User: What surface does this minibinder cover on LptC, the periplasmic protein of the LPS export ABC transporter from Candidatus Cloacimonadota?

Target: MLSSCSADSLNQDTPVLEQGVADEHSEGVRMVEYRDERLDYIIEAKSMERFTDRRMMYGYQVTLTSYDKEGQVSSVIMADTTIVDDARNVVFANGNVSFKTKDGDIKTQKMFWDRNVDEIMVPTRLTLTRMGDVLRGENLRTNTKLSFAEMNTVTAEGYFDEEDFMDW

Starting binder: FPLMDALPAYPDGIQFKDSDEVDENGRRLRSFDALSLVIRDNGDVVRVELVVTAPDGDILRTTFIKTGDSVKITTTVLERN

Folding the sequences together gives this model.
């Protein structure tokens, strides 16, 4: 009786614990993250559910815009749903996934992004477009710069010069 | 990378499919199938794995590995027929 009631009553006027509890459901969300005083990314979602105890955010109809050191857009991820796992620094994207950069794009249904090492994994079928080439396959491993690509069951398309069409 | 230009003329093993589609510069569209592909941002193809049916009916795996100006070709038997 004495100890628990008195302590809890005094802490009710200081809502620090309530300020530490994030909303579990929000609509029309725009979240901005800074790192080292620089814009890192912006998440925009139709709705978002936050689970602070698990350090997880579930977003619906999501656009994630990432920025480089110069403050320019480096990539844009769009998906029907995303899961941001803050504890592991991983982003999961599901449903009509689009990843776009200045160097190309990836379209698929499921994408994993490990932000610690900048590794992108696509465990399903995908289309990778880069510099006029189109690669269709599965089990992609790459990064946000598209500086390499590894995939299986590939159909690759590209353009080539034919001798009959060249003036020489 | 112009992927098709980064694949030098290899011996038999890559079966290209050419189409009637041409781009704005008159370049023709070409495609190929592979079991796996590893490629770098400079357009170099690092590794391509193909399945080839030999004339005697054996099923072969042919691996092309490009390192700079060198190409290594390795063939193993997947299924004897």
């Amino acid at each position: 009786m004495l100890s628990s009631c008195s302590a809890d009553s005094l802490n009710q006027d200081t809502p620090v614990l309530e300020q530490g509890v994030a909303d579990e459901h929000s609509e029309g969300v725009r979240m901005v993250e800074y790192r080292d005083e620089r814009l890192d990314y912006i998440i925009e979602a139709k709705s978002m559910e936050r689970f602070t105890d698990r350090r997880m955010m579930y977003g619906y109809q999501v656009t994630l815009t990432s920025y480089d050191k110069e403050g320019q857009v480096s990539s844009v991820i769009m998906a029907d749903t995303t899961i941001v796992d803050d504890a592991r620094n991983v982003v999961f994207a599901n449903g009509n996934v689009s990843f776009k950069t200045k160097d190309g794009d990836i379209k698929t249904q499921k994408m994993f992004w490990d932000r610690n090492v900048d590794e992108i994994m696509v465990p399903t079928r995908l289309t990778l477009t880069r510099m006029g080439d189109v690669l269709r396959g599965e089990n992609l491993r790459t990064n946000t710069k598209l500086s390499f690509a590894e995939m299986n069951t590939v159909t690759a398309e590209g353009y080539f010069d034919e001798e009959d069409f060249m003036d020489w | 990378f112009p992927l098709m230009d980064a694949l030098p003329a290899y011996p038999d093993g890559i079966q290209f499919k050419d189409s009637d589609e041409v781009d704005e510069n008159g370049r023709r569209l070409r495609s190929f199938d592979a079991l796996s592909l590893v490629i770098r941002d400079n357009g170099d193809v690092v590794r391509v794995e193909l399945v080839v049916t030999a004339p005697d009916g054996d099923i072969l795996r042919t691996t092309f590995i490009k390192t700079g100006d060198s190409v290594k070709i390795t063939t193993t038997v997947l299924e004897r027929n």

Model: It covers an exposed strand edge running roughly from target Ser147 to Phe160. The binder's first strand pairs with it through backbone hydrogen bonds, while binder loops reach target Asp133 and Tyr159. All structures and binding effects discussed here are computed, not measured.

User: Classify the effect of binder mutations p.Phe32His and p.Leu37Arg on binding as increased, decreased, or unchanged.

Model: Greatly decreased, in the prediction. Binder Phe32 originally rests against target Ala156, and binder Leu37 against target Leu135 and Val154. The variant has no reliable bound arrangement. Polar or charged groups probably suit this hydrophobic patch poorly, though neither mutation can be blamed alone. The starting design stays.

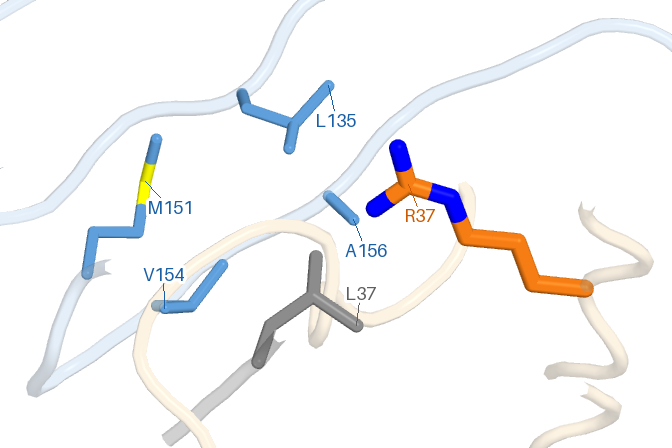
Binder p.Leu37Arg is overlaid on the earlier pose, old side chain gray and new orange, with target Leu135, Met151, Val154 and Ala156 in blue. The close-ups each come from a single predicted structure, whose polar contacts are dashed; the description keeps to bonds found in a majority of the models.

User: Is p.Asp5Gln with p.Ala6Ile and p.Val46Trp something I'd regret ordering, binding-wise?

Model: No, predicted binding improves greatly, making this the best design so far. Binder Asp5 only grazes target Tyr159 and Phe160, whereas Gln5 hydrogen-bonds to that tyrosine's backbone. Removing a negative charge near an acidic stretch may also help. Binder Ile6 makes no lasting contact, and Trp46 just brushes target Arg130. Binder Pro8 now meets target Phe160 and Phe165. The mutations' separate shares are unknown.

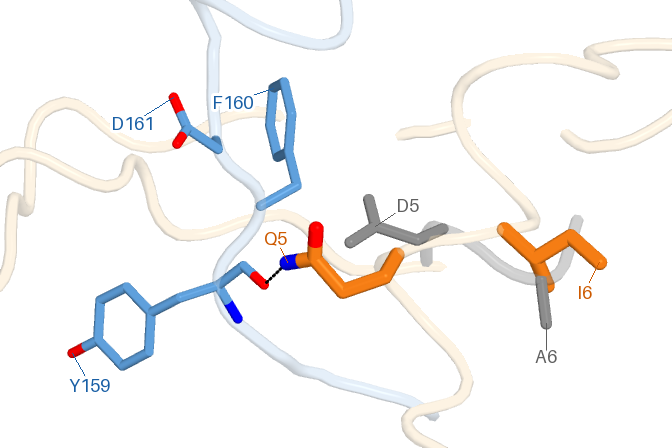
Binder p.Asp5Gln and p.Ala6Ile appear with target Tyr159, Phe160 and Asp161.

User: Where does the p.Leu3Lys, p.Arg28Phe variant land relative to the best design so far?

Model: Below it in predicted binding, so it is dropped. Binder Lys3 trades leucine's backbone hydrogen bond to target Asp133 for a salt bridge and engages target Met131. Binder position 28 stays paired with target Phe160. However, binder Pro2 leaves target Met131, and binder Met4 leaves target Ala156 and Glu157, which may outweigh the gains.

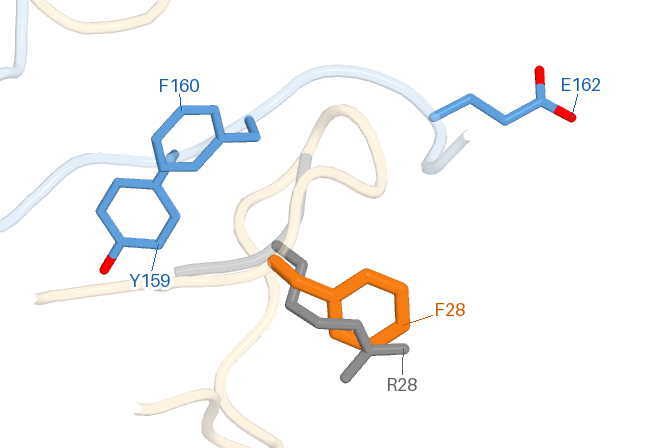
Binder p.Arg28Phe appears with target Tyr159, Phe160 and Glu162.

User: State how p.Met4Val, p.Glu21Lys and p.Phe32Glu alter the interaction with the target.

Model: The modelled interaction is sharply diminished, and none is kept. Beforehand, binder Met4 lies across target Ala156 to Gly158, binder Glu21 hydrogen-bonds to target Tyr159, and binder Phe32 covers target Ala156. No dependable complex emerges afterward. A shorter side chain at 4 or a charge at 32 could spoil that packing.

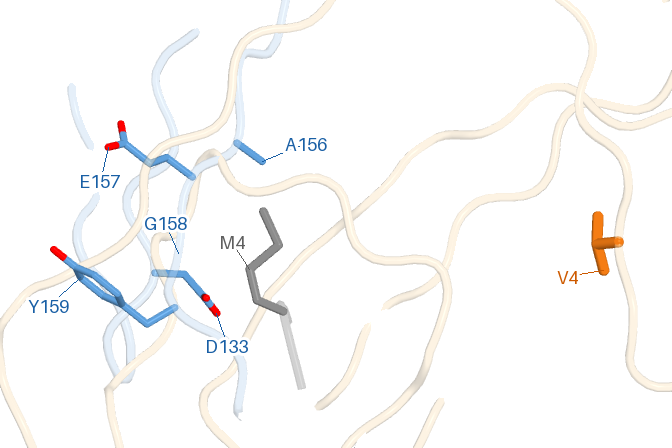
Binder p.Met4Val is overlaid on the earlier pose, with target Asp133 and Ala156 to Tyr159.

User: What's your verdict on p.Gln5Tyr with p.Arg28Phe: a help, a hindrance, or neither?

Model: Neither, really, by prediction, so the design stands. Binder Tyr5 exchanges glutamine's hydrogen bond to target Tyr159 for packing against target Trp168. Binder Phe28 keeps its backbone bond to target Phe160 and adds packing there. This hints that Lys3 is the liability in the earlier Phe28 trial, unless Tyr5 compensates here.

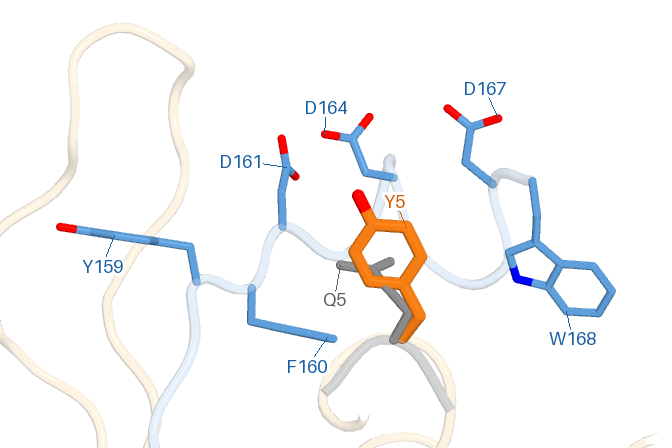
Binder p.Gln5Tyr appears with target Tyr159, Phe160 and Trp168.

User: With p.Asp23Glu and p.Leu29Arg, is binding increased, decreased, or unchanged?

Model: About unchanged, as computed, and neither carries forward. Binder position 23 touches target Tyr159 with either acid. Binder Leu29 lies over target Glu157 to Tyr159, while Arg29 forms a salt bridge with that glutamate and a hydrogen bond with the tyrosine. These bonds may only repay the cost of shedding water.

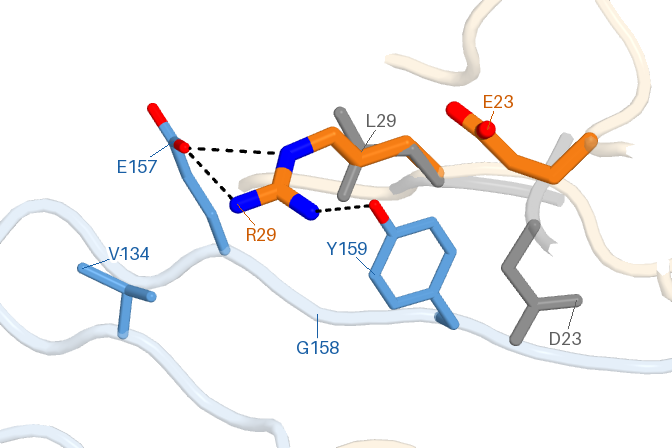
Binder p.Leu29Arg and p.Asp23Glu appear with target Glu157, Gly158 and Tyr159.

User: Would I regret ordering p.Arg28Leu with p.Leu29His?

Model: Not really; expected binding is about the same, and the best design so far stays. Binder Leu28 retains its backbone pairing and adds packing against target Phe160 and Glu162. Binder His29 hydrogen-bonds to target Glu157 and still touches Tyr159, but lacks leucine's contact with Gly158. Both positions seem to tolerate varied chemistry.

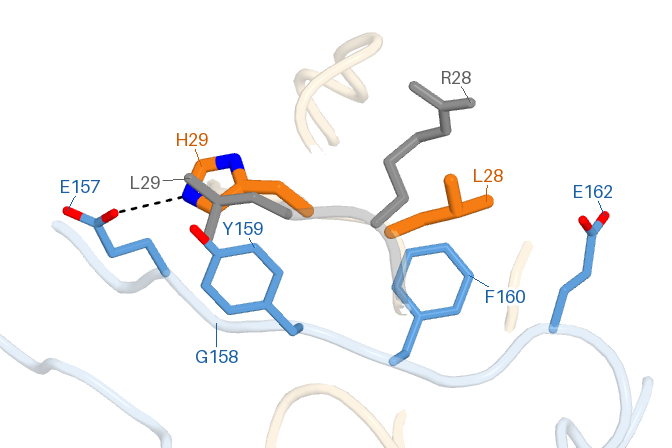
Binder p.Arg28Leu and p.Leu29His appear with target Glu157 to Phe160 and Glu162.

User: Where does a variant with p.Pro8Ala, p.Asp23Glu and p.Leu37Gln land?

Model: Far below the best design so far in the predictions, so it is discarded. It cannot be placed reliably on the target. At stake are binder Pro8's contacts with target Phe160 and Phe165, and binder Leu37's with target Leu135 and Val154. Since binder Glu23 is tolerated in an earlier trial, losing the proline or making position 37 polar is the likelier cause.

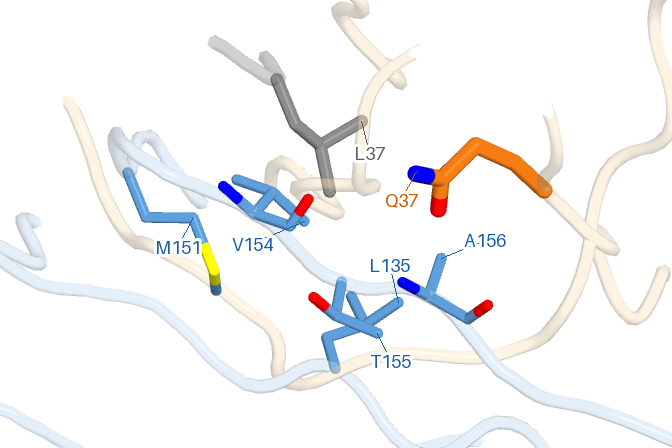
Binder p.Leu37Gln is overlaid on the earlier pose, with target Leu135, Met151 and Val154.

User: How do p.Glu21Arg and p.Ile39Met alter the interaction?

Model: The predicted interaction is enhanced, and both join the best design so far. Binder Met39 keeps isoleucine's backbone bond to target Ala149 and also reaches target Arg130. Binder Arg21 gives up glutamate's hydrogen bond to target Tyr159, but its positive charge may suit the acidic surroundings. Binder Met4 also gains packing against target Asp133. Either mutation could be responsible.

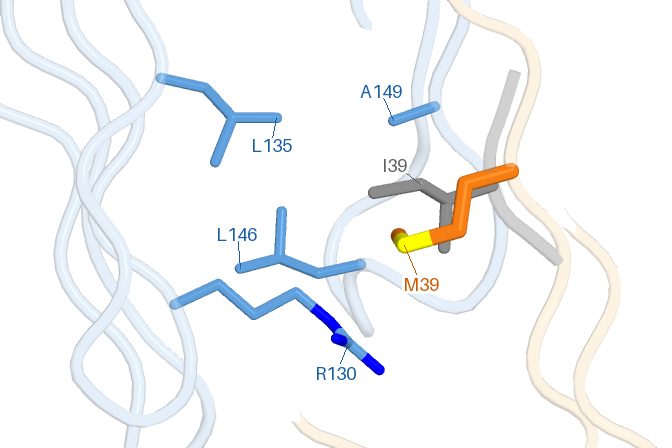
Binder p.Ile39Met appears with target Arg130, Leu135, Leu146 and Ala149.

User: Are p.Ser31Asn, p.Asp33Asn and p.Leu37Met a help, a hindrance, or neither?

Model: Neither, as modelled, so they are left out. Binder position 31 still touches target Glu157, and position 33 still hydrogen-bonds to target Thr155. Binder Met37 stays against target Leu135, exchanging Val154 for packing with Ala149 and Met151. Unlike arginine or glutamine, methionine is hydrophobic, which plausibly explains why it is tolerated.

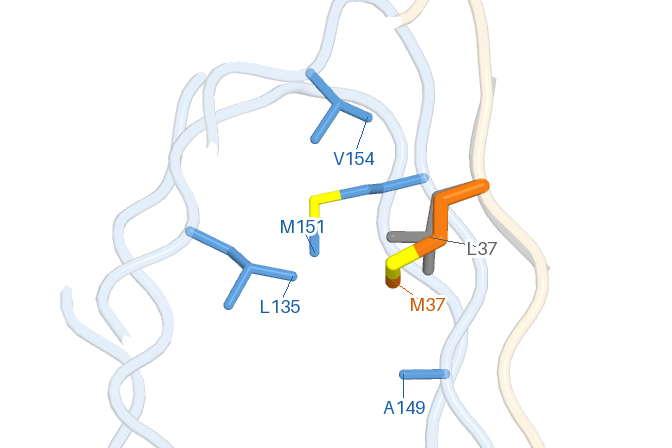
Binder p.Leu37Met appears with target Leu135, Ala149, Met151 and Val154.

User: Classify the combined effect of p.Met4Gln, p.Ile6Met, p.Leu29Val and p.Leu35Tyr on binding.

Model: Decreased, by prediction, and none is retained. Binder position 4 moves from target Asp133, Glu157 and Gly158 to Tyr159 and Phe160. Binder position 6 loses a contact with target Trp168, and binder Val29 misses target Gly158, while position 35 keeps its backbone pairing. Binder Arg28's backbone bond to target Phe160 disappears, suggesting that this end of the strand loosens.

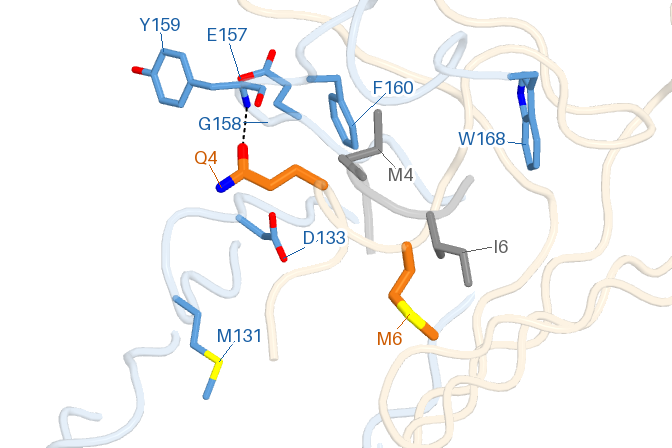
Binder p.Met4Gln and p.Ile6Met appear with target Asp133, Glu157 to Phe160, and Trp168.

User: Would I regret an order for p.Gln5Ile, p.Arg21Leu and p.Asp41Ser?

Model: Probably; predicted binding gets much worse, so they are set aside. Binder Ile5 lacks glutamine's hydrogen bond to target Tyr159. Binder Ser41 stays bonded to target Ser147 but loses aspartate's salt bridge with target Arg130. Although binder Leu21 meets target Phe160, the binder shifts and its N-terminal loop sheds contacts. The lost polar links may help position it.

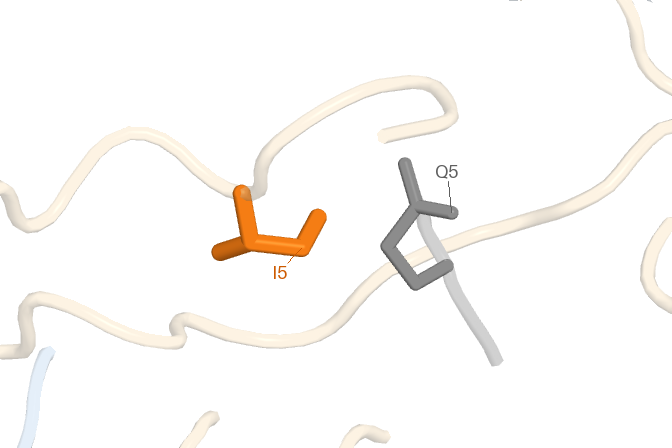
Binder p.Gln5Ile is shown with the old binder overlaid on the new pose and no target residue near enough to draw.

User: Where do p.Pro2Leu, p.Arg27Gln, p.Leu37Gln and p.Val38Ile put the design?

Model: Far below the best design so far in computed binding, so nothing changes. Before mutation, binder Pro2 touches target Met131, binder Arg27 lies along target Tyr159 to Asp161, and binder Val38 meets target Glu150. The new contacts are too uncertain to read. Polar Gln37 on the binder is again a suspect, though it is never tried alone.

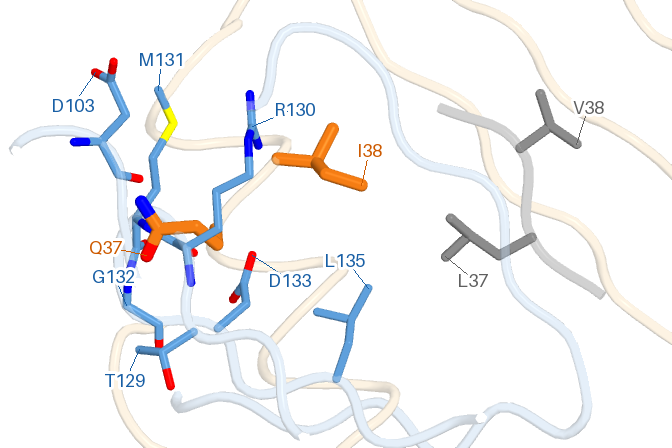
Binder p.Leu37Gln and p.Val38Ile are overlaid on the earlier pose, with target Arg130, Met131, Asp133 and Leu135.

User: State how p.Pro11Val, p.Asp33Glu, p.Met39Ile and p.Trp46Val alter the interaction.

Model: It is predicted to be enhanced, and this becomes the best design so far. The mutated sites don't explain why. Binder Val11, like the proline, makes no lasting contact, and binder Glu33 loses aspartate's hydrogen bond to target Thr155. Positions 39 and 46 revert to their starting residues and withdraw from target Arg130. Elsewhere, binder Met4 reaches target Tyr159 and binder Arg28 forms a salt bridge with target Glu162, so the benefit may be indirect.

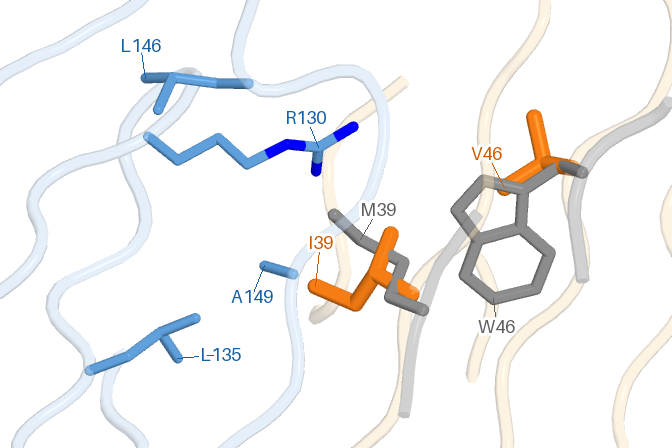
Binder p.Met39Ile and p.Trp46Val appear with target Arg130, Leu135, Leu146 and Ala149.

User: And your verdict on p.Leu3Gly, p.Leu37Ala, p.Ile39Leu and p.Arg40Ser: help, hindrance, or neither?

Model: A large predicted hindrance, so none is adopted. Binder Gly3 and Ala37 both lose their leucine packing against target Leu135, although positions 37 and 39 keep their backbone bonds. Binder Ser40 removes a positive charge near target Arg141 and touches target Phe148. Binder Phe1 gains contacts while Pro2 and Met4 lose some. Uncovering the hydrophobic patch plausibly outweighs any gains.

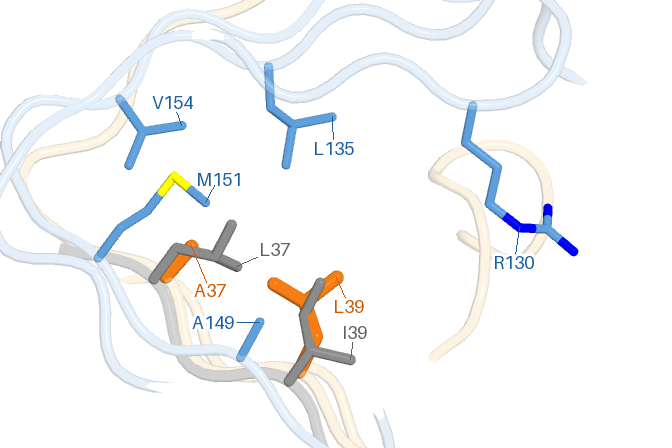
Binder p.Leu37Ala and p.Ile39Leu appear with target Leu135, Ala149, Met151 and Val154.

User: Which design is best overall?

Model: The one carrying p.Asp5Gln, p.Ala6Ile, p.Pro11Val, p.Glu21Arg and p.Asp33Glu. It is predicted to bind far better than the start, with a confidently modelled interface.

Final binder: FPLMQILPAYVDGIQFKDSDRVDENGRRLRSFEALSLVIRDNGDVVRVELVVTAPDGDILRTTFIKTGDSVKITTTVLERN

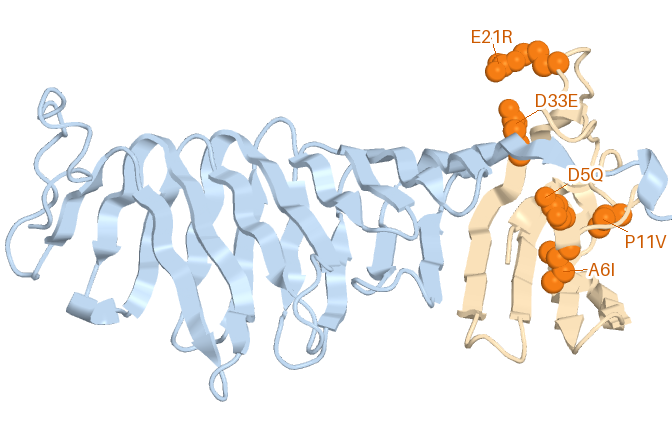
The final complex shows the target in pale blue and the binder in pale orange, with side chains that differ from the start as orange spheres.

User: What does this target want from a binder?

Model: The predictions favor a strand, binder residues 28 to 41, paired along the target's edge, with a sizeable hydrophobic side chain, leucine or methionine, at 37 against target Leu135. They favor keeping binder Phe32 over target Ala156, and the nonpolar loop residues Pro2, Leu3 and Met4 against the adjoining surface. At position 5, neutral glutamine or tyrosine can reach the target, while binder Asp41 complements target Arg130. Positions 28 and 29 accept several kinds of side chain where backbone pairing survives.

They disfavor designs with a polar or tiny residue at 37, a polar one at 32, a disrupted N-terminal loop, or the polar links at 5 and 41 removed together. Because every trial combines mutations, these preferences for individual positions remain inferences.